Student: The target is the type II toxin-antitoxin system VapB family antitoxin from Streptomyces, and the binder is an antibody Fv.

Target sequence: MRKPPPPGKGLSVRMDAELYDDLTVMMSTGITASDAVKHAVSLVAQMYSGAWEEGLVPEGEQPRIDSFNASRYDT

Starting binder, heavy chain (H:) and light chain (L:), each numbered sequentially: VH: QVQLVESGGGLVKPGGSLRLSCAASGFIFSFRYMSWVRQAPGKGLEWVGRIKNKLYNYTTDYAAPVKGRFTFSRDDSKNTLYLQMSSLKTEDTALYYCTTSTAFRFRGGPGRYYWGQGTLVTVSS VL: DIQMTQSPSSLSASVGDRVTITCRASQSISNELNWYQQKPGKAPKFLIYAASRLAGGVPSRFRGSGSGTDFTLTISSLQPEDFATYYCQQTYSPPFTFGQGTKVEIK

Co-folded model of the target and the binder:
């Protein structure tokens, strides 16, 4: 099993047009590109972990997101 | 496997302050919401409040009797939840439980709750 | 705040009995209702979430049902280890209030 870089080390990805557009949308909320990436990865990782715990798909299998609800942070 | 261990309880006079801790292990702490629930001696369970995780900006919700007097915080690097209590009253006397749930709702709820053993707070003259 | 009302407050039953405990919410909470079991001197044990889904390791004699405002916990054949106090909790909106509890005692 491959592992991510250890804490304190960087991670690099080549910027393509889709990633640029994605980050532009997220950065319009006033966050950095780095924070946008961390936020998006954390969101998806927590969804994977929860779906496995609930038995929706086997552990290690990527679940499909069929729907979600969104709200203001202050509610 | 999942463990939640509360500490910091004790005897304190009315008007005093106390800080409780909850040390967590056996799960990814940063993925979870954390809560405090209390139980006065011989009484039922009372929800005290909840702190969300970093994904949701650590926002908090408190029960009305403790709002303005209790402050939740967490240190994800130490897998620890904190409860800072101030302006303590005799009615705050209770066993304080640490609990946790998923950040996401699956099948109509925040999912499974795990509980610690509690730490006793006694507020008495 | 959403008030949760359990009934009865206590009941006496024998091993083998079918036991039903009810929980009523002051407004609709969809299916966002947990049940807990607590024995004296112990932390609450998580039994049921989402009104009807059994937590891991919970025996199949426990059954939860209901939605909206009216919910039930049924024990189909009471066992000696089931004598305890049972609590419901709504998880729909904060504050996530509990019912006052139902004590199940030996007859």
């Amino acid at each position: 099993m491959r592992k991510p870089p250890p804490p304190g080390k960087g991670l690099s990805v080549r910027m393509d047009a889709e990633l640029y557009d994605d980050l532009t949308v997220m950065m319009s909320t006033g966050i950095t590109a780095s924070d946008a990436v961390k936020h998006a990865v954390s969101l998806v990782a927590q969804m994977y972990s929860g779906a496995w715990e609930e038995g929706l798909v086997p552990e290690g299998e990527q679940p499909r997101i069929d729907s979600f609800n969104a709200s203001r942070y202050d509610t | 496997q999942v463990q939640l261990v509360e500490s910091g309880g004790g005897l304190v006079k009315p008007g005093g302050s106390l800080r409780l801790s909850c040390a967590a292990s056996g799960f990814i702490f940063s993925f979870r919401y954390m809560s405090w629930v209390r139980q006065a001696p011989g009484k039922g369970l009372e929800w005290v409040g909840r702190i969300k995780n970093k994904l949701y900006n650590y926002t908090t919700d408190y029960a009305a009797p403790v709002k303005g007097r209790f402050t939740f915080s967490r240190d994800d690097s130490k897998n620890t939840l904190y409860l800072q209590m101030s302006s303590l009253k005799t009615e705050d006397t209770a066993l304080y439980y640490c609990t946790t749930s998923t950040a996401f709702r699956f099948r109509g709820g925040p999912g499974r709750y795990y509980w610690g053993q509690g730490t006793l707070v006694t507020v008495s003259s | 705040d959403i008030q949760m009302t359990q009934s009865p407050s206590s009941l006496s039953a024998s091993v083998g009995d079918r036991v039903t405990i009810t929980c009523r919410a002051s407004q609709s909470i969809s299916n966002e209702l947990n049940w807990y079991q607590q024995k004296p001197g112990k932390a609450p044990k998580f039994l049921i979430y989402a009104a009807s889904r059994l937590a891991g390791g919970v025996p199949s004699r426990f059954r939860g049902s209901g939605s909206g405002t009216d919910f039930t916990l049924t024990i189909s054949s009471l066992q000696p280890e089931d004598f305890a106090t049972y609590y419901c909790q709504q998880t729909y909106s904060p504050p996530f209030t509990f019912g006052q509890g139902t004590k199940v005692e030996i007859k």

Tutor: The structures and the binding outcomes we discuss are all computed; none of them has been measured.

Student: Then take the first candidate, which carries two mutations in the heavy chain: H:N57Y in CDR-H2 and H:T102R in CDR-H3. What is the binding verdict on the pair?

Tutor: Favorable: stronger binding is predicted, so this candidate becomes the running best. At 57, asparagine already lies against the target's Y73, and tyrosine keeps that contact. At 102, threonine only grazes the target's E53, whereas arginine lies along E53 and E54 and forms salt bridges with both. L:R53 also gains a salt bridge with E54, while H:R107 loses its contact with the target's L56 and H:Y114 its hydrogen bond to E53. A positive side chain facing two acids is a likely reason for the gain, but the mutations came together, so neither can claim it alone.

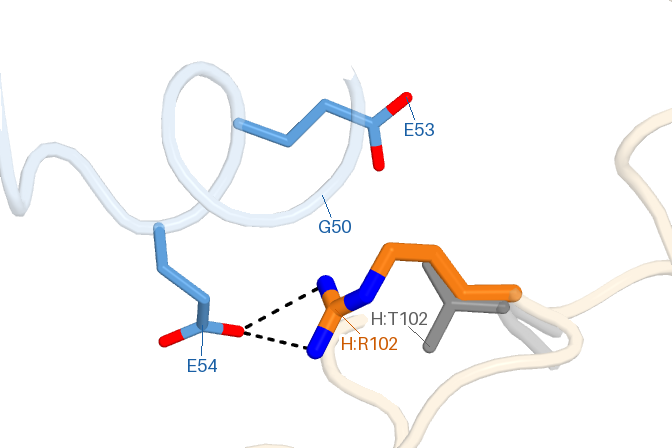
Close-up of H:T102R with the target's G50, E53 and E54; the old side chain is gray, the new one orange and the target's residues blue. Here and below, any dashes link polar atoms that lie close in one sampled model; only those that persist from model to model count as bonds in the text.

Student: Next is H:F31L, in CDR-H1. Could it cost the binder some of its grip on the target?

Tutor: Yes, the grip is predicted to loosen, and the running best stays as it was. Phenylalanine 31 rests against A45, Q46 and S49 of the target. Leucine keeps only the Q46 contact, and H:R102 no longer lies against E53, though its salt bridges remain. Leucine is smaller and not aromatic, so it probably fills this patch less well.

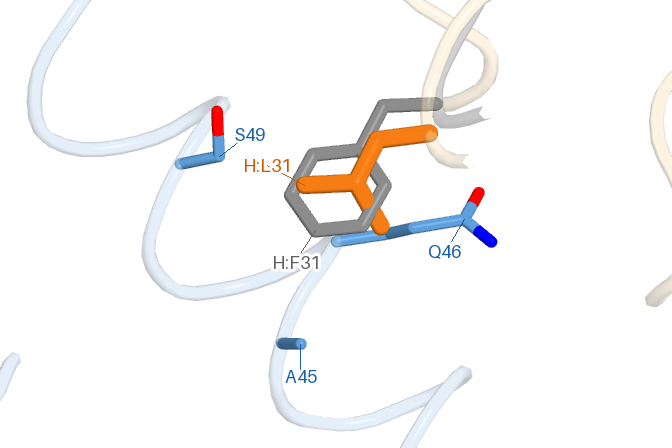
Close-up of H:F31L with the target's A45, Q46 and S49.

Student: In CDR-H3, does H:F106M help or hurt?

Tutor: It helps, according to the prediction, and M106 is carried forward. Phenylalanine 106 sits against the target's G50, A51, E54 and L56. Methionine keeps the first three, gives up L56 and reaches M47 instead. Around it, H:R107 now touches L56 and L:Y49 lies against E54. Both side chains are largely nonpolar, so the gain may come from methionine's different shape, which seems to suit this surface and its neighbors better.

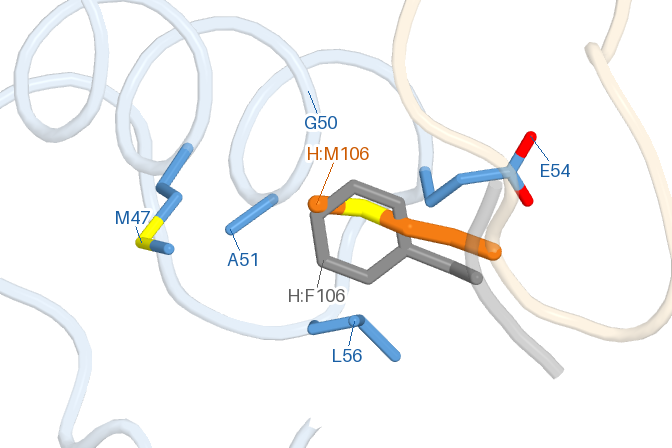
Close-up of H:F106M with the target's M47, G50, A51, E54 and L56.

Student: What is the net effect on binding when the running best is altered to give the H:F104G, H:G111S variant? Both positions are in CDR-H3.

Tutor: A large net loss in predicted binding, so neither mutation is kept. Phenylalanine 104 had been lying against L43, Q46 and M47 of the target, while G111 came only marginally near E54. For the new candidate the model gives no placement worth trusting, so there are no new contacts to compare. Glycine removes the whole side chain at 104, which may well matter, but G111S changes at the same time and the blame can't be divided.

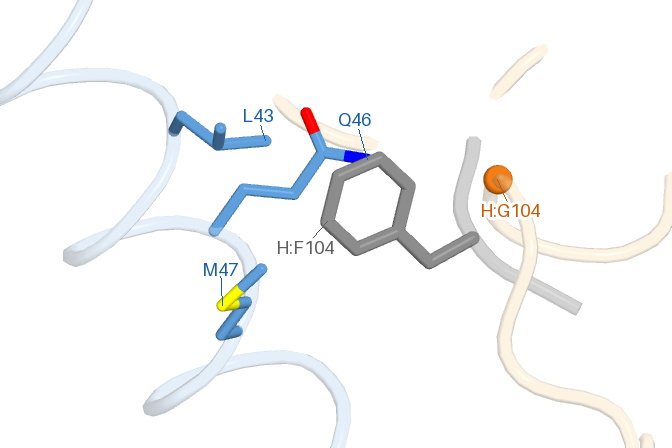
Close-up of H:F104G with the target's L43, Q46 and M47.

Student: What happens to binding of the target when the binder carries H:F104Q instead, on its own?

Tutor: Binding probably improves, and Q104 joins the running best. The phenylalanine's contacts with L43, Q46 and M47 give way to a hydrogen bond with the target's Q46. One plausible reading is that a polar side chain suits a polar neighbor here. Still, the glutamine touches less of the target than the phenylalanine did, so the contacts explain the gain only in part.

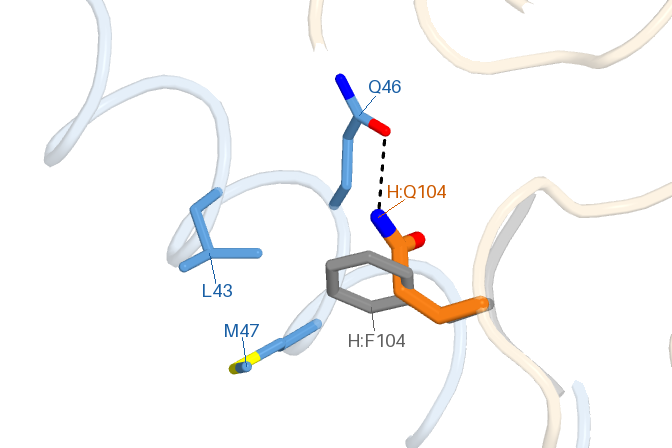
Close-up of H:F104Q with the target's L43, Q46 and M47.

Student: Moving to CDR-H2, what is the binding verdict on H:L55S?

Tutor: Indifferent: no real change is predicted, and L55 stays. Leucine 55 rests against H39 and L43 of the target. Serine gives up H39, keeps L43 and adds hydrogen bonds to S42 and Q46, while its backbone bonds to Y73. H:Y56 also comes to lie against L43. The new polar contacts probably make up for the lost nonpolar bulk.

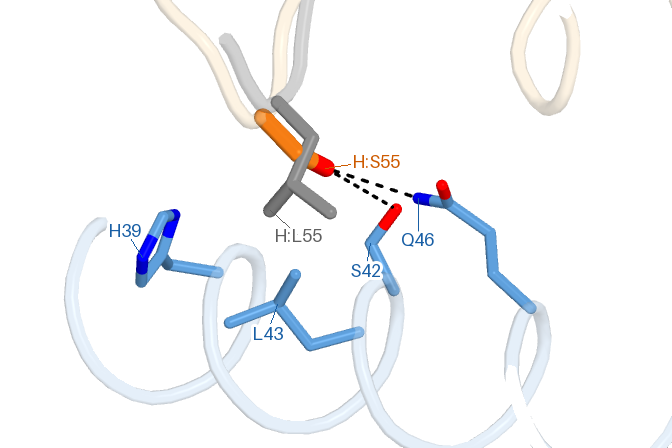
Close-up of H:L55S with the target's H39, S42, L43 and Q46.

Student: Here is another pair in CDR-H3, H:R102Y with H:Q104Y. Could it cost the binder some of its grip?

Tutor: Yes, the grip is predicted to loosen badly, and the running best is unchanged. Before the change, R102 holds E53 and E54 through salt bridges and Q104 hydrogen-bonds to the target's Q46. Afterwards the binder has no dependable predicted position, so what the tyrosines would touch is unknown. Tyrosine is neutral and can't replace arginine's charge beside two acids, which may be part of the trouble, but this candidate doesn't separate the two mutations.

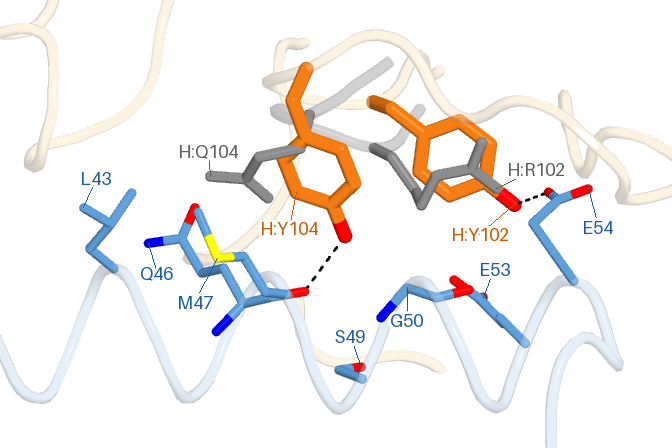
Close-up of H:R102Y and H:Q104Y with the target's L43, Q46, M47, S49, G50, E53 and E54.

Student: If positive charge suits those acids, does H:Y114K, also in CDR-H3, help or hurt?

Tutor: It hurts, by prediction, and Y114 is retained. The tyrosine makes only marginal contact with the target's E53, and the lysine settles into no stable contact at all. Nearby, H:R102 stops lying against E53 and H:R107 loses its hydrogen bond to the backbone of E54. So adding a positive charge near an acid isn't enough by itself; the likelier cost is the disturbance to neighboring arginines.

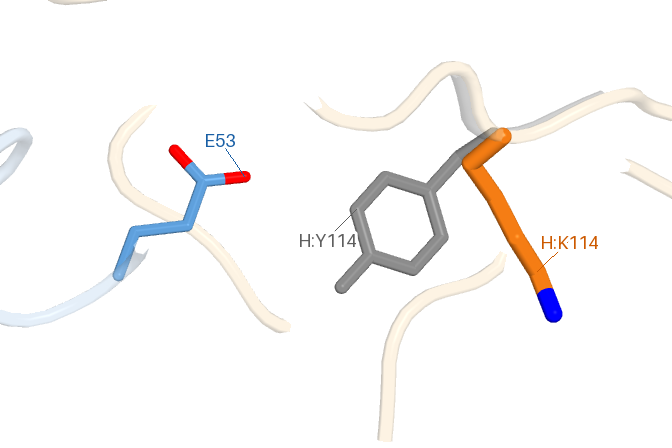
Close-up of H:Y114K with the target's E53.

Student: What is the net effect on binding when the running best is altered to give the H:Y57F variant, back in CDR-H2?

Tutor: No net effect is predicted, so Y57 stays. Tyrosine and phenylalanine both lie against the target's Y73. They differ by one hydroxyl group, and that group appears to contribute little here.

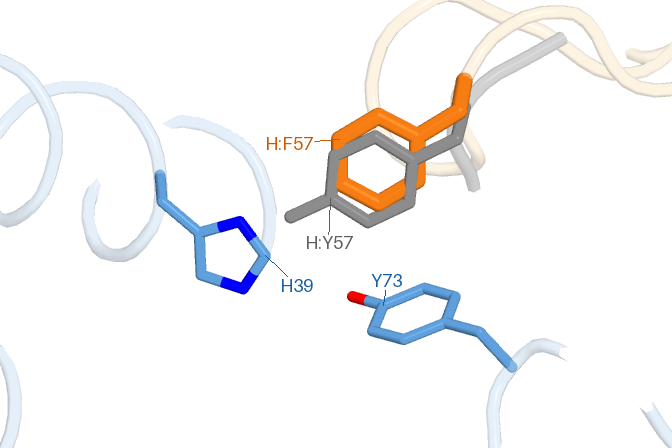
Close-up of H:Y57F with the target's H39 and Y73.

Student: And what happens to binding of the target when the binder carries H:L55G?

Tutor: Binding probably deteriorates, and the leucine remains. Its contacts with H39 and L43 disappear, leaving only a hydrogen bond from the glycine's backbone to the target's Y73. Serine at this position held level with side-chain contacts of its own. Glycine has no side chain to offer, which is the probable reason it falls behind.

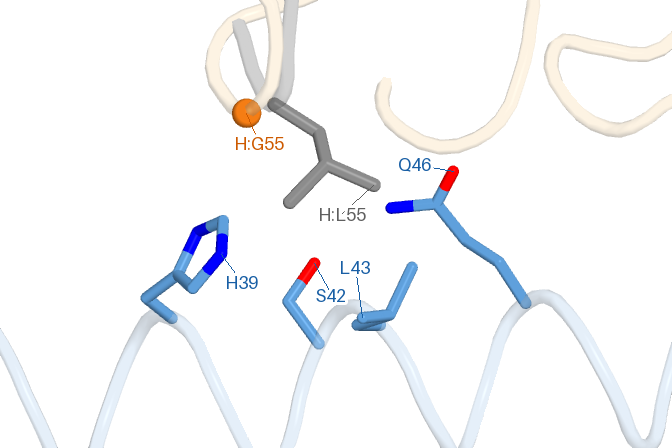
Close-up of H:L55G with the target's H39, S42, L43 and Q46.

Student: Suppose position 55 gets a large side chain, H:L55Y, together with L:Y49N in the light-chain framework. What is the binding verdict?

Tutor: Unfavorable: much weaker binding is predicted, and both mutations are dropped. Tyrosine 55 keeps the leucine's contacts with H39 and L43 and adds a backbone hydrogen bond to Y73. In the light chain, Y49 had hydrogen-bonded to the target's E54 and lain against it, and N49 holds no lasting contact. In CDR-H3, H:R102 leaves E53, H:M106 leaves A51 and H:R107 loses its bond to the backbone of E54, while H:G111 and H:R112 pick up contacts with E54 and E53. The contacts point toward the smaller asparagine at L:49 as the weak spot, but no candidate tests it alone.

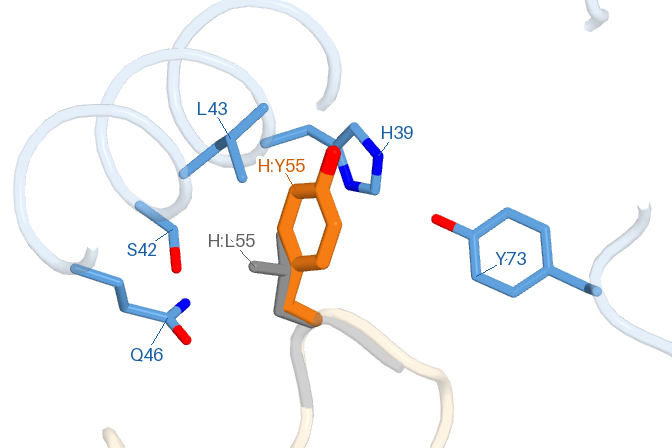
Close-up of H:L55Y with the target's H39, S42, L43, Q46 and Y73.

Student: Could H:F31Y in CDR-H1, combined with H:R107K in CDR-H3, cost the binder some of its grip?

Tutor: No, the grip is predicted to stay about as before, and the running best stands. Tyrosine 31 keeps the phenylalanine's contacts with A45, Q46 and S49, in keeping with an aromatic ring suiting that patch. Lysine 107 still touches L56 but loses arginine's contact with E54 and its hydrogen bond to that residue's backbone. H:R102 and H:M106 also stop lying against E54. Since the pair comes out level, those losses seem affordable, although one mutation could be masking the other.

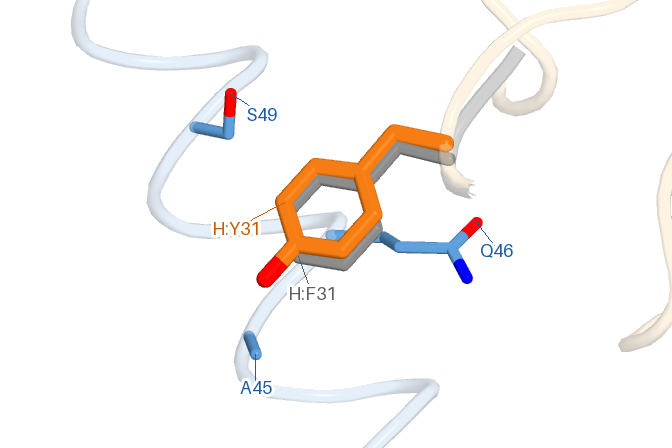
Close-up of H:F31Y with the target's A45, Q46 and S49.

Student: Does H:R102I, a single mutation in CDR-H3, help or hurt?

Tutor: It hurts, and the predicted loss is large, so R102 stays. The arginine's salt bridges with E53 and E54 vanish, and isoleucine finds no stable contact with the target. The loop shifts its contacts too: H:Q104 loses its bond to Q46, H:M106 trades M47 for L56 and a backbone bond to E54, and H:P110 moves against E54. An uncharged side chain can't pair with the acids, and the replacement contacts evidently don't compensate. Here the effect belongs to position 102 alone.

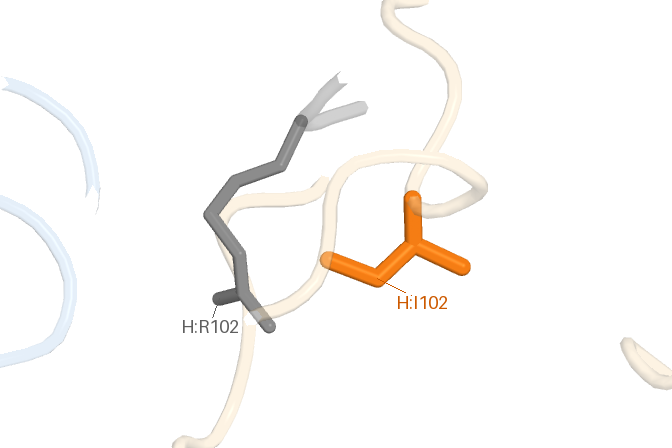
Close-up of H:R102I, with the old binder laid onto the new pose; no target residue is close enough to be drawn.

Student: What is the net effect on binding when the running best is altered to give the H:Y57N variant, restoring the original asparagine?

Tutor: No net effect is predicted, and Y57 is kept. Asparagine still lies against the target's Y73, although H:R102 loses its contact with E54 beyond the salt bridge and H:R107 its bond to the E54 backbone. This suggests that T102R did most of the work in the first pair, with the caution that the surrounding loop has changed since then.

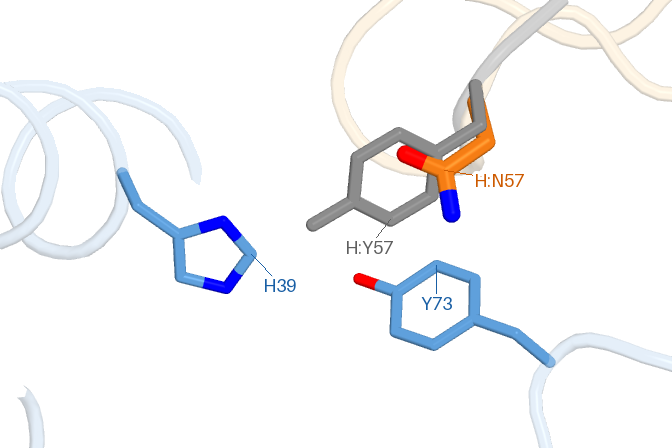
Close-up of H:Y57N with the target's H39 and Y73.

Student: What happens to binding of the target when the binder carries H:L55N?

Tutor: Binding probably stays level, so L55 is kept. Asparagine gives up L43 but stays against H39, hydrogen-bonding to its side chain and backbone, and also bonds to S42 and Q46. Its own backbone bonds to Y73. As with serine, polar contacts seem to stand in for the leucine's nonpolar ones.

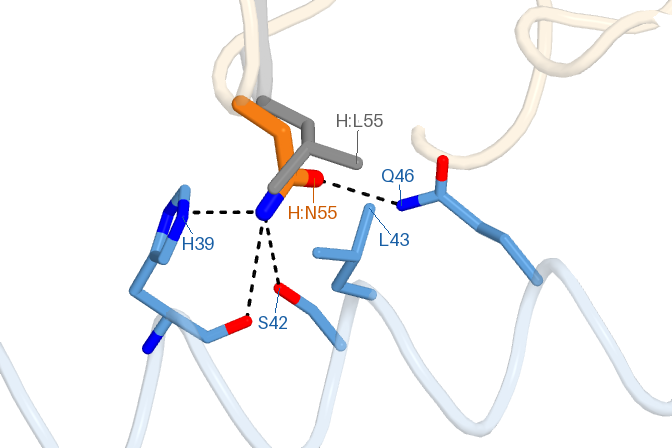
Close-up of H:L55N with the target's H39, S42, L43 and Q46.

Student: Which design ends up best overall?

Tutor: The one carrying H:N57Y, H:T102R, H:F104Q and H:F106M. It is predicted to bind far better than the starting design, with moderate confidence in its modelled interface.

Best design, heavy and light chains: VH: QVQLVESGGGLVKPGGSLRLSCAASGFIFSFRYMSWVRQAPGKGLEWVGRIKNKLYYYTTDYAAPVKGRFTFSRDDSKNTLYLQMSSLKTEDTALYYCTTSRAQRMRGGPGRYYWGQGTLVTVSS VL: DIQMTQSPSSLSASVGDRVTITCRASQSISNELNWYQQKPGKAPKFLIYAASRLAGGVPSRFRGSGSGTDFTLTISSLQPEDFATYYCQQTYSPPFTFGQGTKVEIK

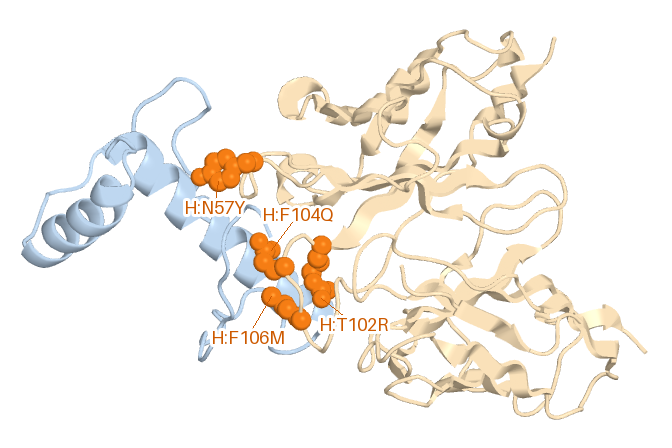
The whole final complex, with the target in pale blue, the binder in pale orange and the side chains that differ from the start as orange spheres.

Student: So what does this target want from a binder?

Tutor: The predictions favor, above all, a positive charge facing E53 and E54. Arginine at H:102 fills that role, and isoleucine there is costly. Charge has to be well placed, though, since lysine at H:114 weakens the predicted binding.

Beside A45, Q46 and S49, they favor an aromatic side chain at H:31: leucine does worse, while tyrosine holds level, if only in a pair. In CDR-H3, glutamine at H:104, near Q46, and methionine at H:106, against M47, G50, A51 and E54, each improve on phenylalanine. Glycine and tyrosine at H:104 appear only in pairs that fare much worse, so they are best treated with suspicion.

Position H:55 accepts leucine, serine or asparagine, but should not be stripped to glycine; tyrosine there remains unresolved. H:57 is tolerant, as asparagine, tyrosine and phenylalanine all rest against Y73 with similar results. L:Y49 is worth keeping for its contacts with E54, although its replacement was never tested alone. H:R32, which forms a salt bridge with E53, and H:N53, which hydrogen-bonds to Q46, were never varied, so keeping them is simply the cautious choice.